The target is a PqqD family protein from Bacillales.

Target sequence: MKINPYVRTVDEDGEKVLFDTKRGLFYGIDEIGADIWMGIESGLDMDAIFTLMQHKYAGVSRQQLYIDIETFIAELKRSKLIKKR

Starting minibinder sequence: SATLPVEAVKEFRKENPELNFTLTPYVKRIGGFPFHIARVEGASEEVLNELFDFYKEYVARKRAQ

Here is the predicted structure of the unmutated complex.
Amino acid sequence: MKINPYVRTVDEDGEKVLFDTKRGLFYGIDEIGADIWMGIESGLDMDAIFTLMQHKYAGVSRQQLYIDIETFIAELKRSKLIKKR
Amino acid sequence: SATLPVEAVKEFRKENPELNFTLTPYVKRIGGFPFHIARVEGASEEVLNELFDFYKEYVARKRAQ
């Protein structure tokens, strides 16, 4: 997975603002979304991101955490913020 | 907390009154996740990059306070 080169970011206290400079869209993402985004920035695949997040979000079942990560990544692709590679 | 850039865009407008663009903030649900989205319309890619550069400096100023 790769971030599209026209996407710019600003960090804010464990959260992120993403900006699509091609489409004029700002996205405010919460702490969970920011963790997933940072994993993608670091070159991690979904399974590696899941492994890193398991203990931070122990109040969520492992199955639900995996689904949440998968759903968020699918939306990043649908919104053209990331691409597969 | 995640912040929509509404305040920063208002300040950018004050400094660039000749530019005509709109900002429409909204919350969208994607699967189980709320996204806080703001759409800028009527701005070129050059203006969008200038706006984001301004936004980064705005956030840095707020953090220094």

All structures and effects on binding described here are computed estimates, and none has been tested by experiment.

The first mutant swaps Y to E at position 55 of the starting binder, the initial template. Y55, in the second helix, rests against target V10, V17 and F26. The swap is predicted to be harmful. E55 only grazes target V17, and the salt bridge from binder D53 to target R8 disappears. A charged side chain is probably a poor cover for this nonpolar patch.

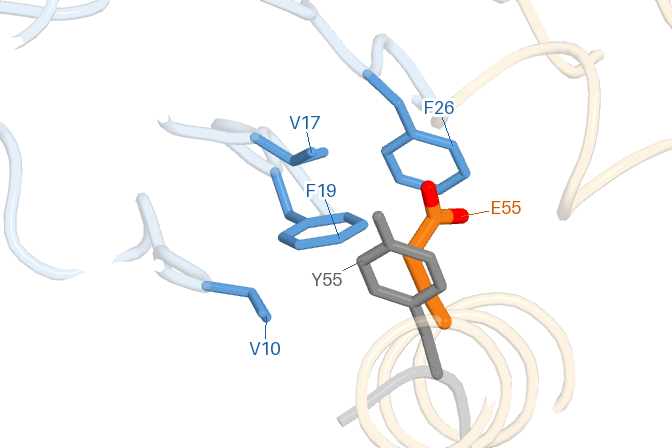
Y to E at position 55 beside target V10, V17, F19 and F26, with the old side chain gray, the new one orange and target residues blue. Only one of the repeated predictions is pictured each time, with dashes for its possible hydrogen bonds; the text goes by what most predictions agree on, which may be fewer bonds.

The next mutant combines E to W at position 45 with L to T at position 51. Binder E45 lightly brushes target T21, while L51 lies against target F26. The modelled interface deteriorates sharply. The binder cannot be placed reliably on the target, so there are no new contacts to interpret. Lost nonpolar packing at position 51 is a plausible cause, but this pair does not separate the swaps.

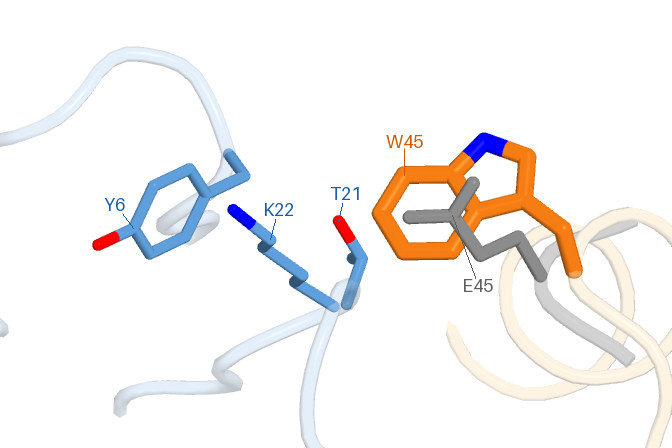
E to W at position 45, with the mutant overlaid on the template's pose, near target Y6, T21 and K22.

Swapping R to E at position 39 alters a residue of the binder's second strand that touches target L25. Predicted binding is greatly improved, and this mutant becomes the template. E39 keeps that contact, while binder V9 and A38 gain packing against target F26, and binder P5 against target V17. Removing a positive charge near the target's K22 and R23 may let the binder settle more comfortably.

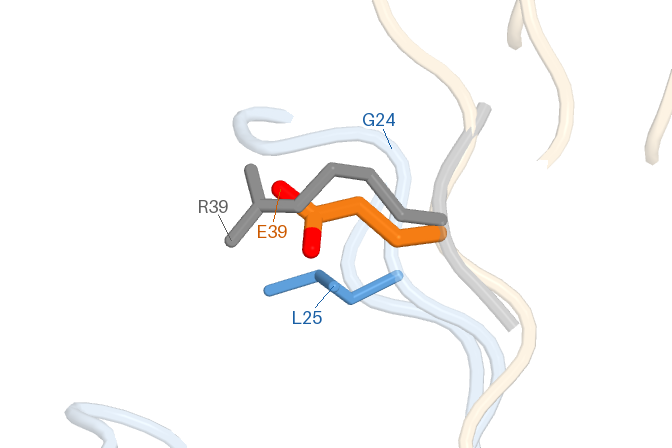
R to E at position 39, with target G24 and L25.

In the first helix, P to Y at position 5 replaces a proline that contacts target V17 and F26. The predicted effect is neutral, and the template keeps P5. Y5 meets the same two residues, suggesting that there is room for a ring but little extra for it to gain.

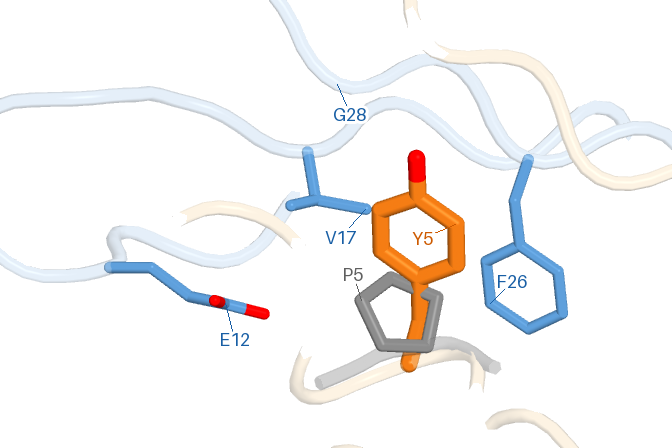
P to Y at position 5, with target E12, V17, F26 and G28.

Another mutant pairs S to M at position 1 with H to G at position 36. The backbone of binder S1 hydrogen-bonds to target E15, and that of H36 to the backbone of target G28. The pair is strongly disfavored by the calculation. M1 has no consistent partner, whereas G36 retains its hydrogen bond. Either the lost terminal contact or a more flexible strand could be responsible.

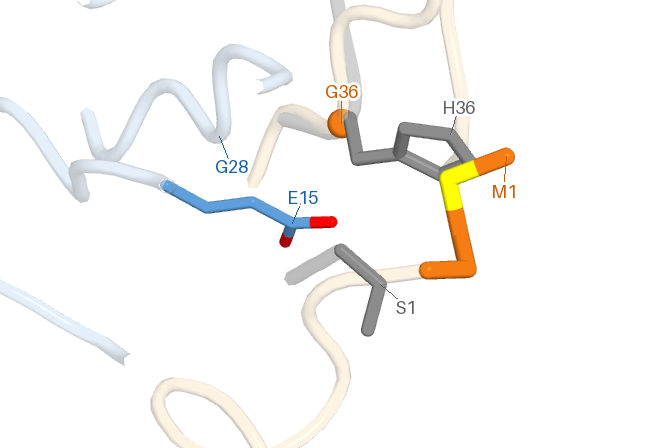
H to G at position 36 and S to M at position 1, with target E15 and G28.

The swap of E to Y at position 39 replaces the glutamate lying against target L25. Predicted binding is essentially unchanged, so E39 stays. Y39 also touches L25, and the backbone hydrogen bond to target G28 passes from binder H36 to F35. Since an uncharged residue serves about as well as glutamate, the earlier gain probably owes more to removing arginine than to adding negative charge.

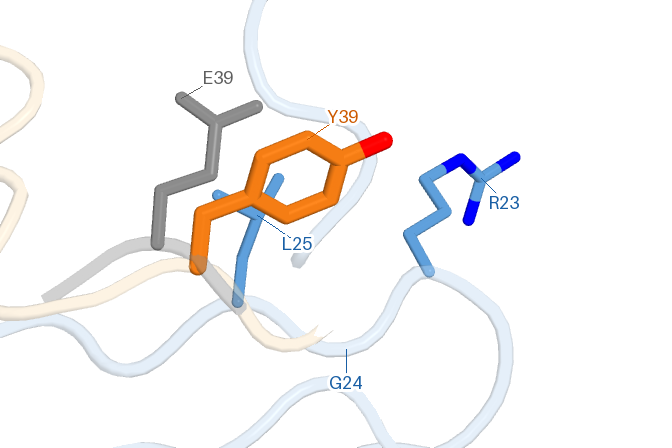
E to Y at position 39, with target R23, G24 and L25.

In the first strand, I to V at position 30 shortens a side chain that leans on E75 in a target helix. The predicted effect is positive, and V30 enters the template. Valine touches the same residue, so the contacts do not explain the gain. A smaller side chain that still suits a strand may simply fit more easily.

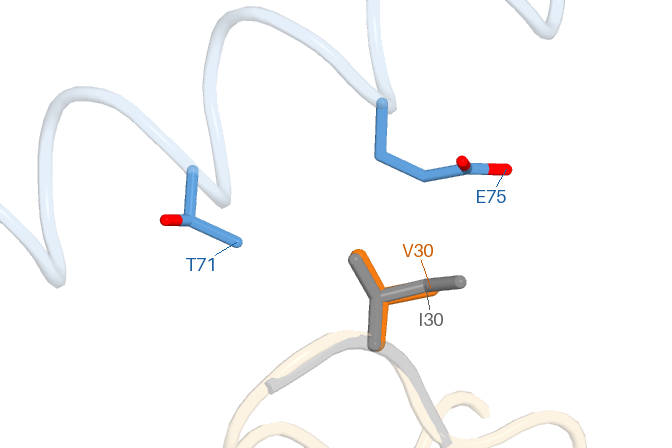
I to V at position 30, with target T71 and E75.

P to K at position 5 is next combined with L to F at position 48. Binder P5 contacts target V17 and F26, and L48 contacts target F19 and G24. Predicted binding is greatly reduced. K5 keeps only F26, while F48 extends its reach to target T21, L25 and F26. Binder V9 and L51 both lose F26. The new ring may crowd this cluster, or lysine may suit its nonpolar surroundings poorly; neither swap is isolated.

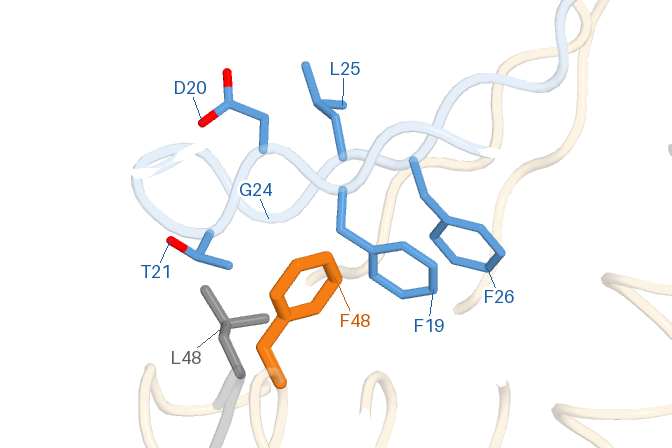
L to F at position 48, with target F19, D20, T21, G24, L25 and F26.

Swapping I to F at position 37 enlarges a second-strand residue that sits against target Y27. The change is predicted to be very harmful. F37 touches target V17, F26, Y27 and G28 and forms a backbone hydrogen bond with F26. However, binder K28 loses its salt bridge to target E75, and binder F33 leaves target I32 and D68. The ring appears to shift the strand, gaining local contacts at the expense of those with the target's helices.

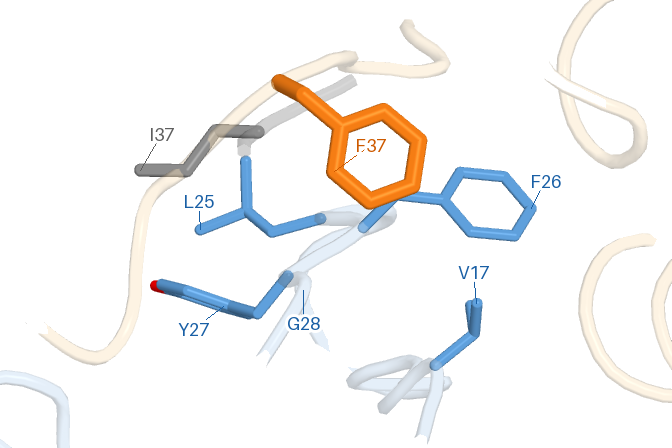
I to F at position 37, with target V17, L25, F26, Y27 and G28.

H to G at position 36 is now tested alone. In this template, H36 both rests against target G28 and pairs with its backbone. The predicted effect is strongly negative. G36 keeps the hydrogen bond but not the packing, and binder V9 and Y55 lose target F26. Glycine probably loosens the pairing strand, which could also account for the result of the earlier double mutant containing it.

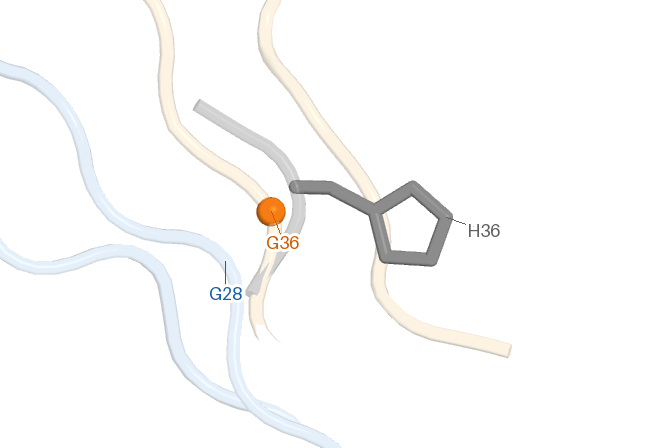
H to G at position 36, with target G28.

A further mutant joins P to A at position 5 with G to V at position 32. Binder P5 touches target V17 and F26, whereas G32, in a loop, has no regular partner. The modelled interface improves, and both swaps pass into the template. A5 retains F26, V32 reaches target D68, and neighboring binder F33 adds target G33. Fuller packing against the target's helices is a plausible reason, although the credit cannot be assigned to either swap.

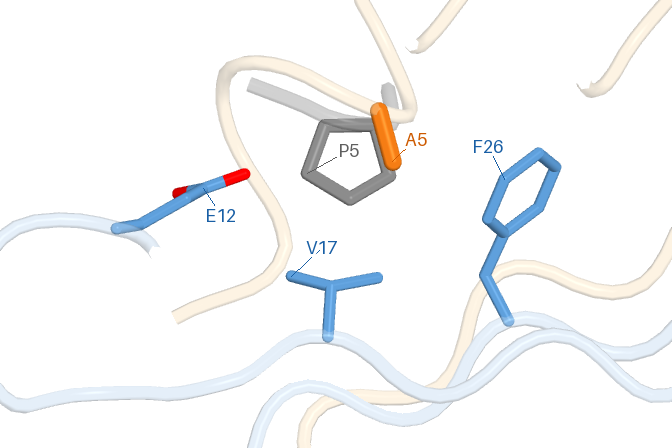
P to A at position 5, with target E12, V17 and F26.

V to I at position 9 comes together with F to D at position 35. Binder V9 contacts target F26, and F35 nestles against target I29, F72 and E75. The calculation heavily disfavors this mutant. I9 still touches F26, but D35 makes only a backbone hydrogen bond with target G28, and binder K28 and V30 lose target E75. Replacing a packed ring with an acid near E75 is the likelier cause, though neither swap is tested alone.

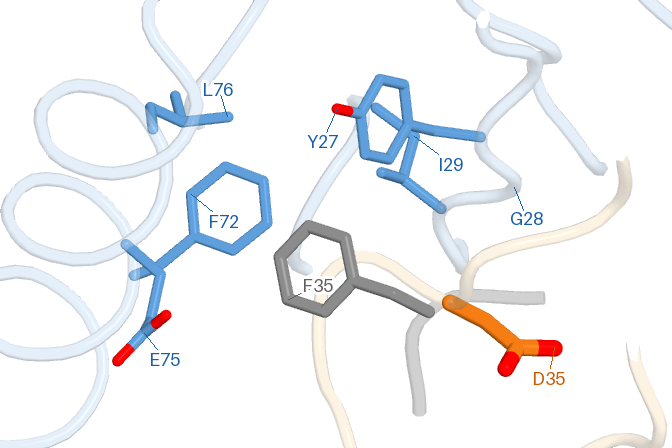
F to D at position 35, with target Y27, G28, I29, F72, E75 and L76.

In the second helix, L to Y at position 48 replaces a leucine touching target F19, T21 and G24. The swap is predicted to be harmless but brings no advantage, so L48 remains. Y48 preserves these contacts and adds target K22 and R23. Its ring seems to extend along the target loop, where extra contact counts for little.

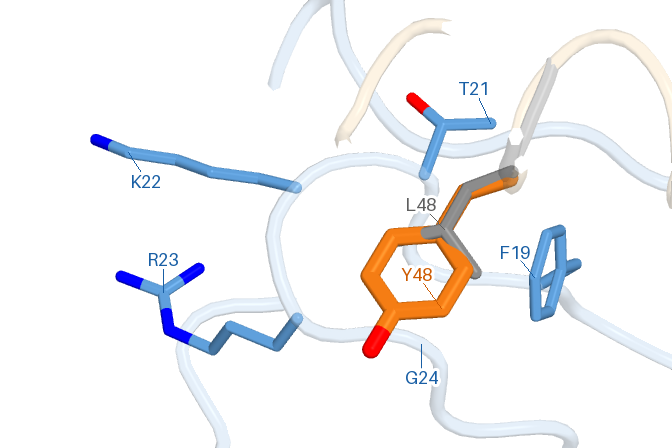
L to Y at position 48, with target F19, T21, K22, R23 and G24.

Swapping E to D at position 45 shortens an acidic residue that only skims target T21 and K22. Predicted binding stays about level, and the template is retained. D45 makes the same faint contacts, as might be expected at the rim of the interface.

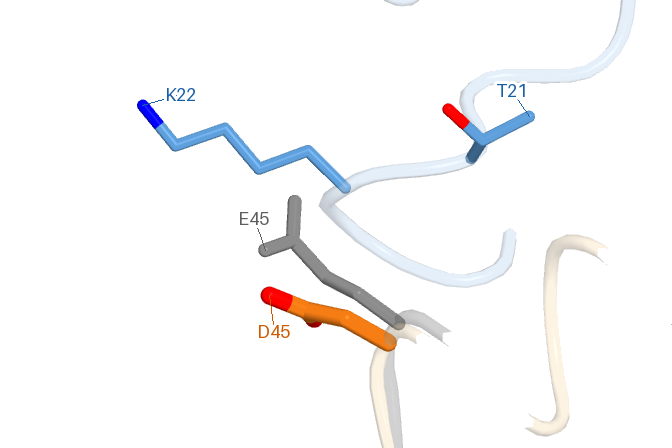
E to D at position 45, with target T21 and K22.

N to R at position 49 changes a residue in marginal contact with target R8 and T21. The calculation shows no clear preference, and N49 is kept. R49 finds no lasting partner, which may be why its charge is tolerated near R8. New hydrogen bonds elsewhere, from binder S1 to target E15 and from the backbone of binder L4 to target E12, bring no evident benefit.

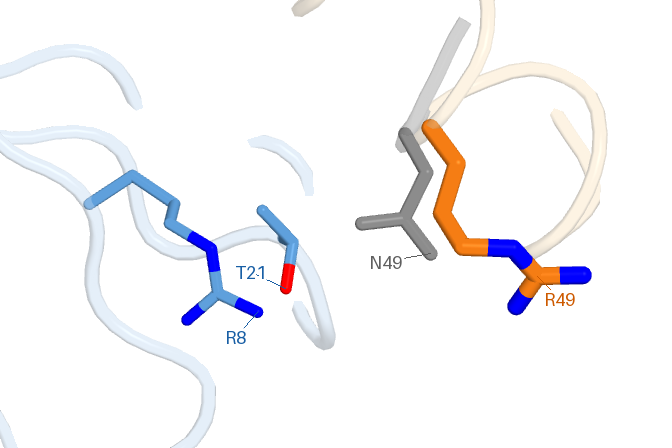
N to R at position 49, with target R8 and T21.

Between the binder's strands, G to I at position 31 adds a side chain to a loop residue that just reaches target T71. The modelled interface deteriorates severely. I31 instead brushes target D30, binder P34 moves onto target Y27 and I29, and binder K28 and V30 part from target E75. Glycine may permit a turn that the branched isoleucine cannot easily adopt.

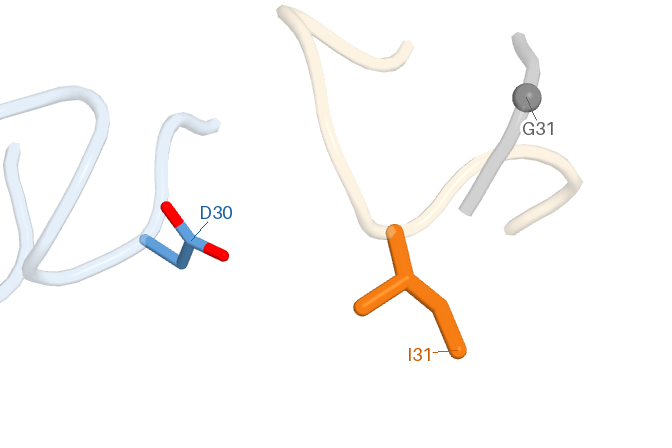
G to I at position 31, with the template overlaid on the mutant's pose, near target D30.

E to W at position 45, made on its own, replaces the glutamate that grazes target T21 and K22. The predicted effect is negligible, and the template stands. W45 makes only glancing contact with T21. This tolerance points to L to T at position 51 as the likely source of harm in the earlier pair, although the template has since changed.

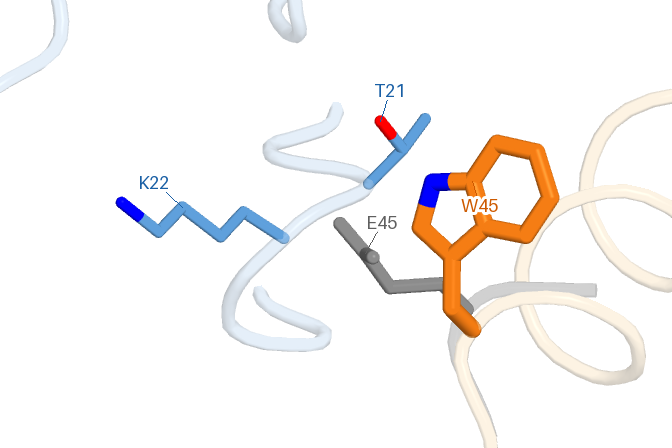
E to W at position 45, with target T21 and K22.

The best design overall carries P to A at position 5, I to V at position 30, G to V at position 32 and R to E at position 39. Its predicted binding is greatly improved over the start, and its interface is modelled with confidence.

Final sequence: SATLAVEAVKEFRKENPELNFTLTPYVKRVGVFPFHIAEVEGASEEVLNELFDFYKEYVARKRAQ

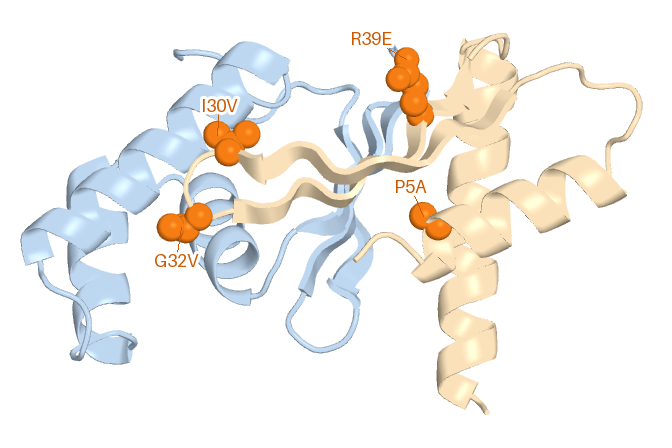
The final complex, with the target pale blue, the binder pale orange and side chains that differ from the start as orange spheres.

The predictions favor a binder strand whose backbone at positions 36, 38 and 40 pairs with target G28, F26 and G24, flanked by nonpolar packing. On one side, binder F33 and F35 cover target F72 and its surroundings, supported by valines at positions 30 and 32 and a salt bridge from K28 to target E75. On the other, binder A5, V9, L48, L51, F52 and Y55 cover the patch formed by target V10, V17, F19 and F26.

Glutamate or tyrosine is favored over arginine at position 39, while positions 45 and 49 tolerate the single swaps tried, and positions 5 and 48 accept tyrosine. The calculations argue against glutamate at position 55 and, less directly, against aspartate at 35, threonine at 51, and lysine at 5 combined with phenylalanine at 48. They also disfavor swaps likely to disturb the strand or its turn, namely glycine at 36, phenylalanine at 37 and isoleucine at 31, even when these create new contacts.